Designing a minibinder for a tyrosine phosphatase domain

This site on a tyrosine specific protein phosphatases domain-containing protein mixes nonpolar side chains with charged residues and exposed backbone. A binder must cover the greasy surface without stripping water from polar groups and leaving them unpaired.

The target sequence: MKPVNTVTYIPLHVAESFYSPRNMICLLEKGRVPLYSARHLNYLRINVDDIEDYVDSSYDLFDHRHAQRIISFCEALGKDQHLFVHCEAGISRSAAVAKFLCDKMGFIHVPYNPSLFNFDGYNGHIYGVLCNAKAGKLYYDDRADGIFMGKVNQNFADIK

The starting 64-residue minibinder: MPRIKGDDFIWSLSEFKAIIKQLSDALKKDKGYDDKDIKEFIKKFNPKELKDEKGNIEMSLNYQ

Structure prediction before any mutation:
């Protein structure tokens, strides 16, 4: 039987309910702090708003650096691991990440709710940036300062 | 919507059947699993049969 990693995307309140540590990615607005019931040791926090285009400097648009952190985190998980991904509602930001992991990194979706199996309502911008980052494309956002190179972020190496 | 109890997700029987079918179809299509492989894979989530307050069958999974 071939090893496979699985992913479930969930809302914040479900993520907060686990009493045992889980592999977890959190996508929430800066300053939004989950009240988890366990210390999740394989944990990645991404500060990101649920937007698909630049708004202004008070909003965090998902960028190539965020994508590289997610990719590196997921590459380091190991074999036969289950991953939870959450945002606030468990519909848009987390669905985009879960969809990407299934489409481009060989994860299998194990749905929290059968109606969520097809990732309906996923954030298309987050999905697109993740796909470009996985393909090794350089991303350049001319609406914001900074260039994010398509390299794997070696600062994530302490997770190896 | 599943019920959440501790670390477990608890589904009605119809919800559980839908989830297992969706998962099984994905494993066959994307990973080439046969029925034996799928059954072995699902064991990892420790499926359990339960009953609700009215005596209806429910199923739990522990997504570890």
């Amino acid at each position: 039987m071939k090893p496979v990693n699985t992913v479930t995307y969930i809302p914040l309140h479900v993520a907060e309910s686990f009493y045992s540590p889980r592999n977890m990615i959190c996508l929430l607005e800066k300053g939004r702090v989950p009240l988890y019931s366990a210390r999740h040791l394989n944990y990645l926090r991404i500060n990101v708003d649920d937007i698909e285009d630049y708004v202004d400097s008070s909003y965090d648009l998902f960028d190539h650096r965020h994508a590289q952190r997610i990719i590196s985190f997921c590459e380091a998980l190991g074999k036969d691991q289950h991953l939870f991904v959450h945002c606030e509602a468990g519909i848009s930001r987390s669905a985009a990440v879960a969809k990407f992991l299934c489409d481009k990194m060989g994860f299998i979706h194990v749905p929290y709710n059968p109606s969520l199996f097809n990732f309906d309502g996923y954030n298309g911008h987050i999905y697109g940036v993740l796909c470009n980052a996985k393909a090794g494309k350089l991303y350049y956002d001319d609406r914001a300062d900074g260039i994010f190179m398509g390299k794997v972020n070696q600062n994530f190496a302490d997770i190896k | 919507m599943p019920r959440i109890k501790g670390d477990d997700f608890i589904w009605s029987l119809s919800e559980f059947k839908a989830i297992i079918k969706q998962l099984s179809d994905a494993l066959k299509k994307d990973k080439g699993y046969d029925d034996k492989d799928i059954k072995e894979f699902i064991k990892k989530f420790n499926p359990k049969e339960l009953k609700d307050e009215k005596g209806n069958i429910e199923m739990s999974l522990n997504y570890q």

All structures and binding effects here are computed, not observed. Each mutant is compared with the parent sequence, the best design so far, and mutated positions always belong to the binder.

1. Binder D37, in the second helix, rests against target M1. Could D to V at position 37 weaken the interaction? Yes, it is predicted to, so the parent sequence stays. Valine still touches target M1, so the contacts do not explain the loss; the position may prefer a polar side chain.

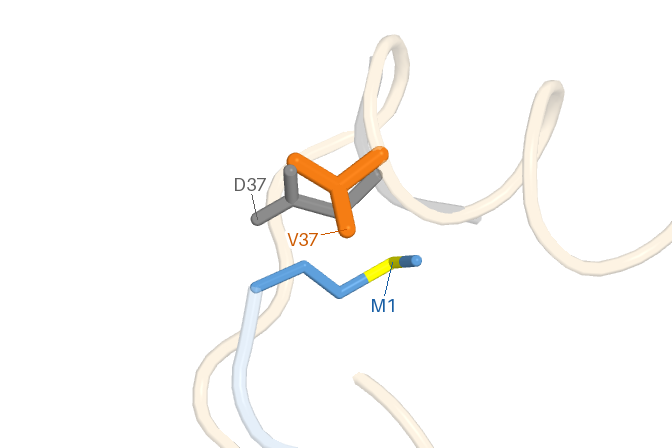
D to V at position 37 beside target M1, with the old side chain gray, the new one orange and the target blue. Only one of the repeated predictions is pictured each time, with dashes for its possible hydrogen bonds; only those that persist from model to model count as bonds in the text.

2. Binder Q22 hydrogen-bonds to the target's P114 backbone and touches its F117, while binder L27 meets target I108. Binder Y63 lies against target H82, F84 and V110, its backbone bonding to target R22. Do Q to L at position 22, L to I at position 27 and Y to Q at position 63 strengthen or weaken the complex? They weaken it greatly in the prediction and are dropped. L22 loses the hydrogen bond, and Q63 bonds to target H82 but leaves its other partners. Either loss could contribute.

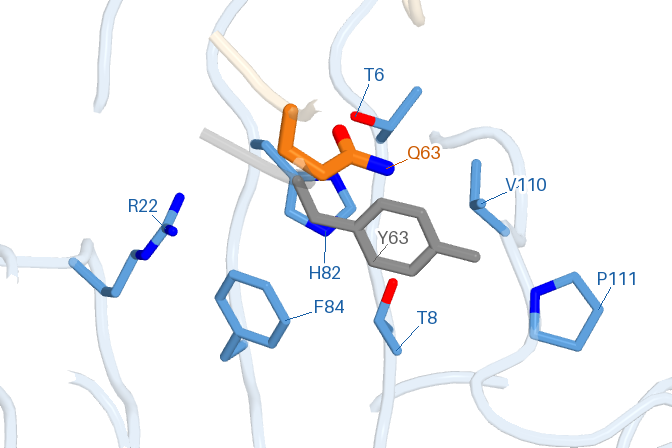
Y to Q at position 63, with target R22, H82, F84 and V110.

3. Binder Y33 touches target M1 and K2, bonding to the latter's backbone, and binder F41 covers target V4 and T6. What do Y to L at position 33 and F to W at position 41 do to the strength of the complex? They are expected to weaken it and are discarded. L33 loses target K2, and binder D37 loses target M1. W41 keeps the same partners, though its bulk may fit less well.

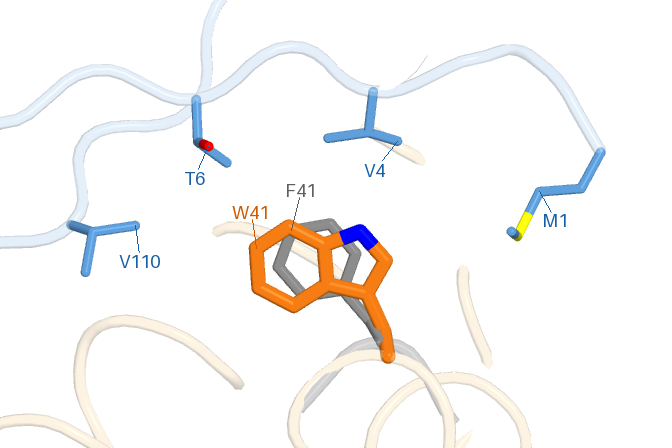
F to W at position 41, with target M1, V4, T6 and V110.

4. Binder K31 meets target V4 and I108 and bonds to the target's G106 backbone. Binder Y33 holds target M1 and K2, and binder E40 grazes that methionine. Could K to I at position 31, Y to M at position 33 and E to I at position 40 weaken the interaction? Unlikely; predicted binding stays similar, and the parent sequence remains. The backbone bonds vanish, but binder Q22 and F45 reach target P111 and T6, respectively, perhaps compensating.

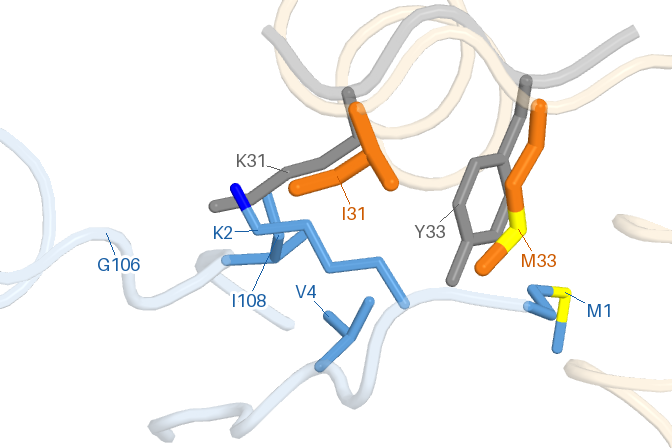
K to I at position 31 and Y to M at position 33, with target M1, K2, V4, G106 and I108.

5. Binder I4, in the first strand, touches target V14. Does I to Q at position 4 strengthen or weaken the complex? Neither, as modelled, and it is not kept. Glutamine retains the contact and bonds to that valine's backbone, while binder Y63 loses its bond to target R22. The new bond may only repay the cost of shedding water.

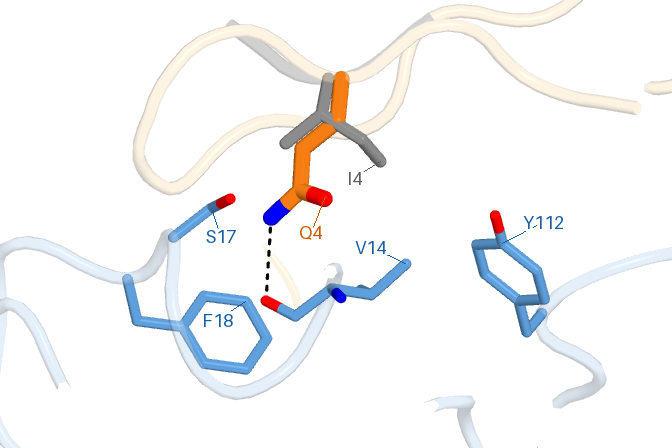
I to Q at position 4, with target V14, S17, F18 and Y112.

6. Binder I4 and D37 touch target V14 and M1, respectively, and the binder's terminal Q64 brushes target R22. What do I to Q at position 4, D to N at position 37 and Q to R at position 64 do to binding? Nothing notable is predicted, so the parent sequence stands. Q4 again bonds to the target backbone, and R64 stays peripheral. N37 keeps its contact, consistent with a polar residue suiting that position.

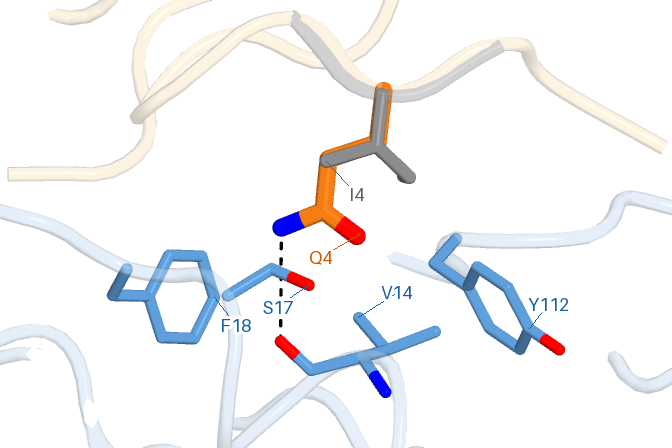
I to Q at position 4 in this mutant, near target V14, S17, F18 and Y112.

7. Binder L23, in the first helix, only skims target I108, H109 and V110. Could L to V at position 23 weaken the interaction? Unlikely; it is predicted to strengthen it, and this mutant becomes the parent sequence. Valine settles against target V110, and binder Q22 now packs against target P114. The shorter side chain may let the helix seat more snugly.

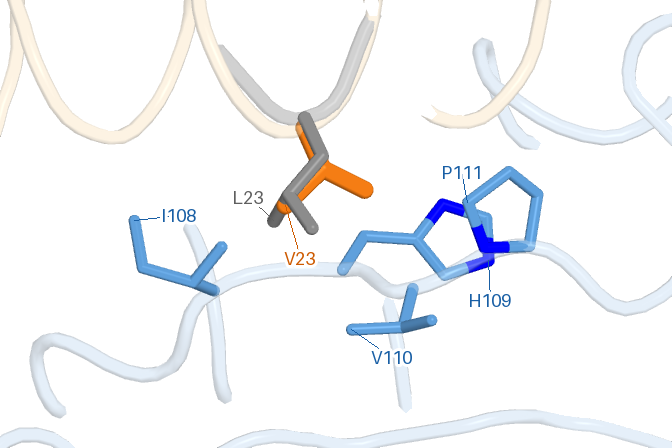
L to V at position 23, with target I108, H109, V110 and P111.

8. Binder A18, in the same helix, touches target P114. Does A to E at position 18 strengthen or weaken the complex? It is computed to do neither, and alanine stays. Glutamate keeps the proline contact, probably leaving its charge in water. Binder I4 gains target Y112, while binder F45 loses target V110.

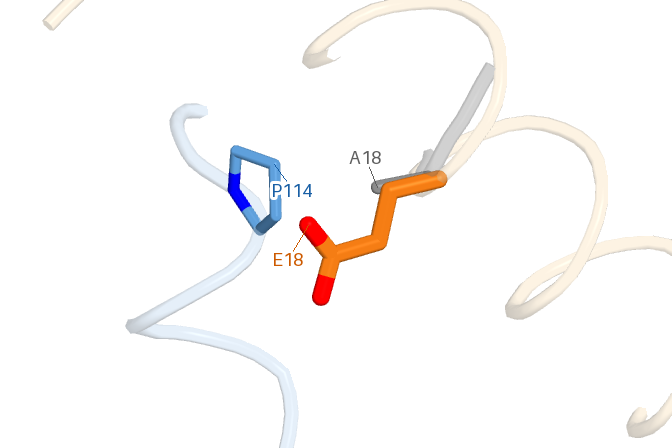
A to E at position 18, beside target P114.

9. The binder's loop residue D7 hydrogen-bonds to target Y19 and S20 and forms a salt bridge with target R22. Binder I19 meets target P111 and P114. What do D to E at position 7 and I to L at position 19 do to the complex? Its predicted strength hardly changes, and neither is retained. E7 preserves those polar links, while L19 trades target P114 for F117. Similar chemistry apparently serves in both places.

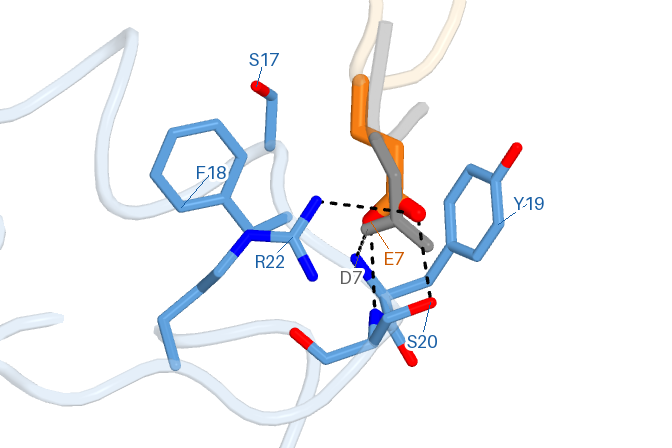
D to E at position 7, with target F18, Y19, S20 and R22.

10. Binder A26 touches target I108, which binder D30 scarcely reaches, and binder Y63 covers target H82, F84 and V110. Could A to S at position 26, D to K at position 30 and Y to F at position 63 weaken the interaction? Unlikely; stronger binding is expected, and all three enter the parent sequence. S26 and F63 keep their partners. K30 takes over binder K31's contacts with target V4, I108 and the G106 backbone. Lysine's reach or a less polar ring may help, but no mutation is isolated.

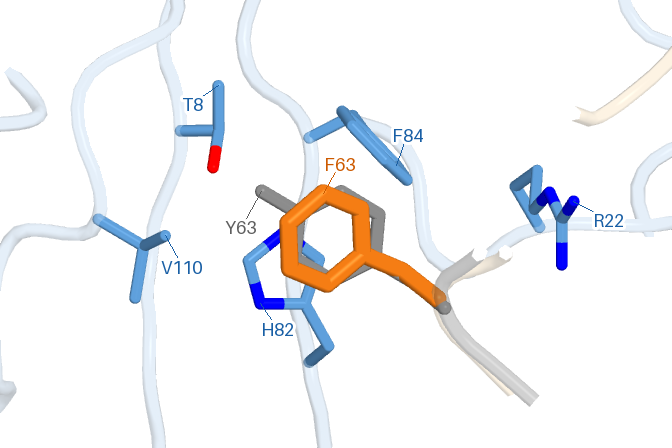
Y to F at position 63, with target R22, H82, F84 and V110.

11. Binder F9, in the second strand, nestles among target V14, F18, F84 and Y112. Binder F41 covers target V4 and T6, and binder F63 covers target H82, F84 and V110. Do F to P at position 9, F to E at position 41 and F to M at position 63 strengthen or weaken the complex? They weaken the modelled complex sharply and are rejected. Their packing shrinks to target Y112, V4 and F84, respectively, and E41 approaches the like-charged target D80. Lost burial, repulsion and proline's disruption of a strand could all contribute.

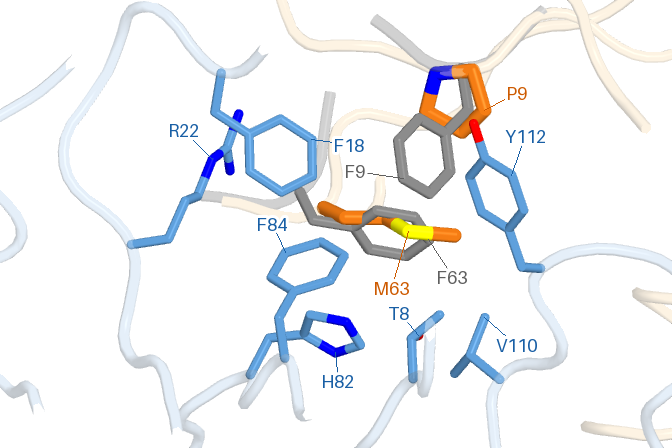
F to M at position 63 and F to P at position 9, with target F18, H82, F84, V110 and Y112.

12. Binder A18 still touches target P114. What does A to E at position 18 do to binding in the current parent sequence? Nothing notable, by prediction, and it is again left out. The proline contact survives, suggesting a tolerant position.

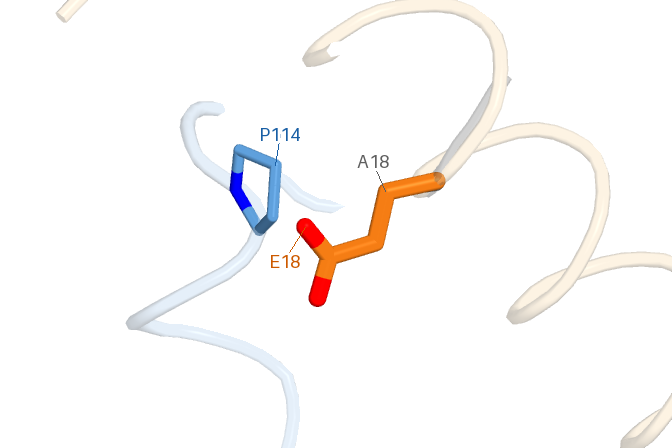
A to E at position 18, next to target P114.

13. Binder P2 rests on target Y112, binder F41 on target V4 and T6, and binder F63 on target H82, F84 and V110. Could P to Y at position 2, F to Y at position 41 and F to G at position 63 weaken the interaction? Yes, a large loss is predicted, and the parent sequence stays. The binder shifts, Y2 and G63 make no lasting contact, and Y41 loses target T6. Removing the side chain at 63 plausibly costs an anchor, though the effects cannot be separated.

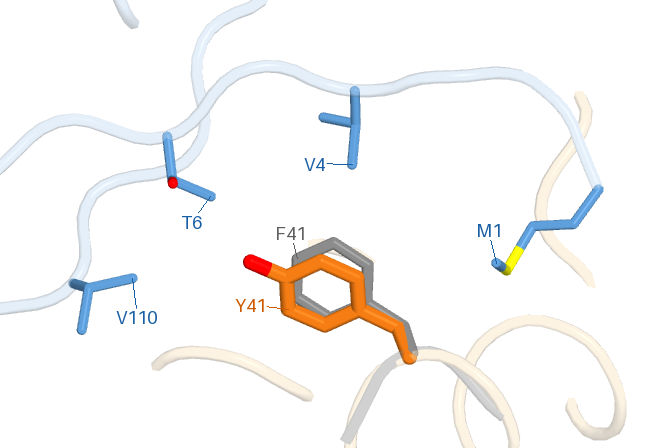
F to Y at position 41, with target M1, V4, T6 and V110.

14. In the binder's strands, W11 bonds to the target's Y112 backbone, while S60 has no stable target partner. Do W to Y at position 11 and S to A at position 60 strengthen or weaken the complex? They are predicted to strengthen it, and both are carried forward. Y11 keeps the bond and also packs against target Y112. Binder K31 regains its earlier contacts, though binder D7 loses its salt bridge. Tyrosine may fit better, or A60, still without a target partner, may help indirectly.

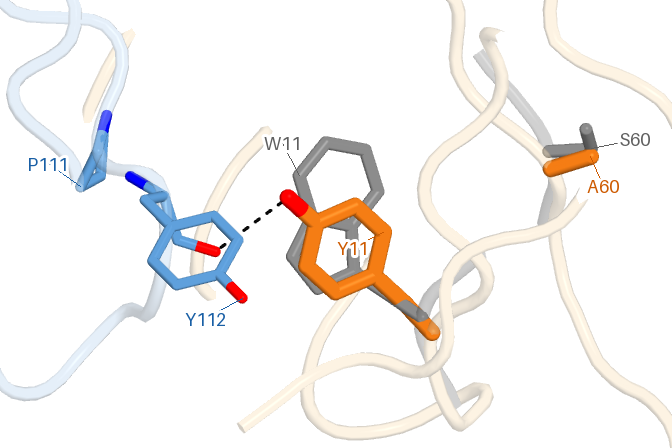
W to Y at position 11 and S to A at position 60, with target P111 and Y112.

15. Binder F63 lies against target H82, F84 and V110. What does F to L at position 63 do to the strength of the complex? Nothing notable is computed, and phenylalanine stays. Leucine covers the same residues and its backbone bonds to target R22, suggesting that nonpolar coverage matters more than aromaticity.

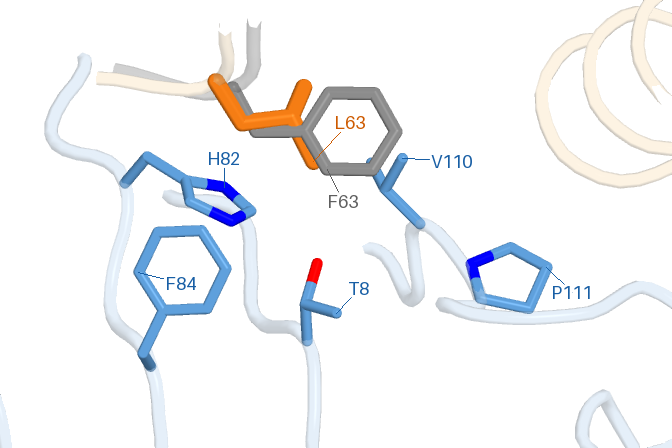
F to L at position 63, with target H82, F84 and V110.

16. Binder P2 touches target Y112, binder D37 target M1, and binder F63 the patch around target F84. Could P to F at position 2, D to F at position 37 and F to L at position 63 weaken the interaction? Yes, weaker binding is expected, and none is kept. F37 and L63 retain their partners, but binder F2 and M1 both lose target Y112. Since L63 alone is tolerated, the lost proline contact or the nonpolar residue at 37 is the likelier cause.

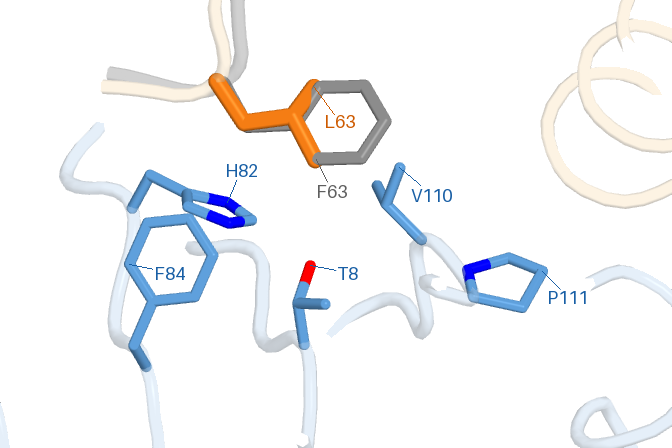
F to L at position 63 in this mutant, with target T8, H82, F84, V110 and P111.

The best design is mutant 14, predicted to bind far better than the start. It carries Y11, V23, S26, K30, A60 and F63: MPRIKGDDFIYSLSEFKAIIKQVSDSLKKKKGYDDKDIKEFIKKFNPKELKDEKGNIEMALNFQ

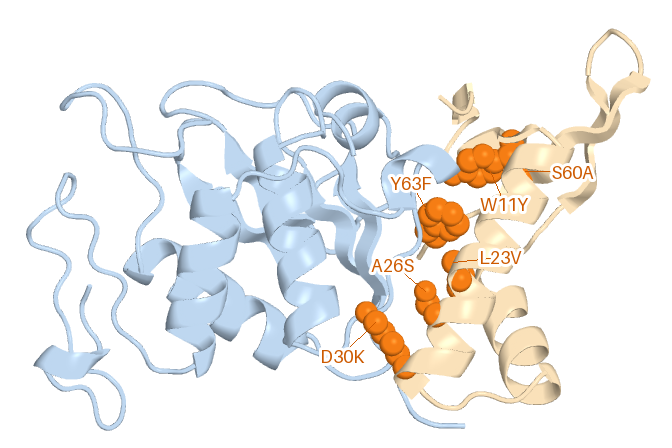
The whole final complex, with the target pale blue, the binder pale orange and side chains that differ from the start as orange spheres.

The predictions favor a binder with well-fitted nonpolar side chains: F9 among target V14, F18, F84 and Y112; F41 on target V4 and T6; and F or L at 63 over target H82, F84 and V110. Valine at binder position 23, against target V110, is the only gain traced to a single mutation. Around these, binder D7, Y11, Q22, K30, K31 and Y33 hydrogen-bond to the target backbone, although the bonds from 31 and 33 appear replaceable. Binder positions 4 and 18 tolerate polar side chains.

The predictions also favor keeping binder position 37 polar. On the less direct evidence of combined mutations, they argue against aromatic replacements for proline at 2, proline at 9, charged or larger residues at 41, and side chains at 63 that leave its patch partly uncovered.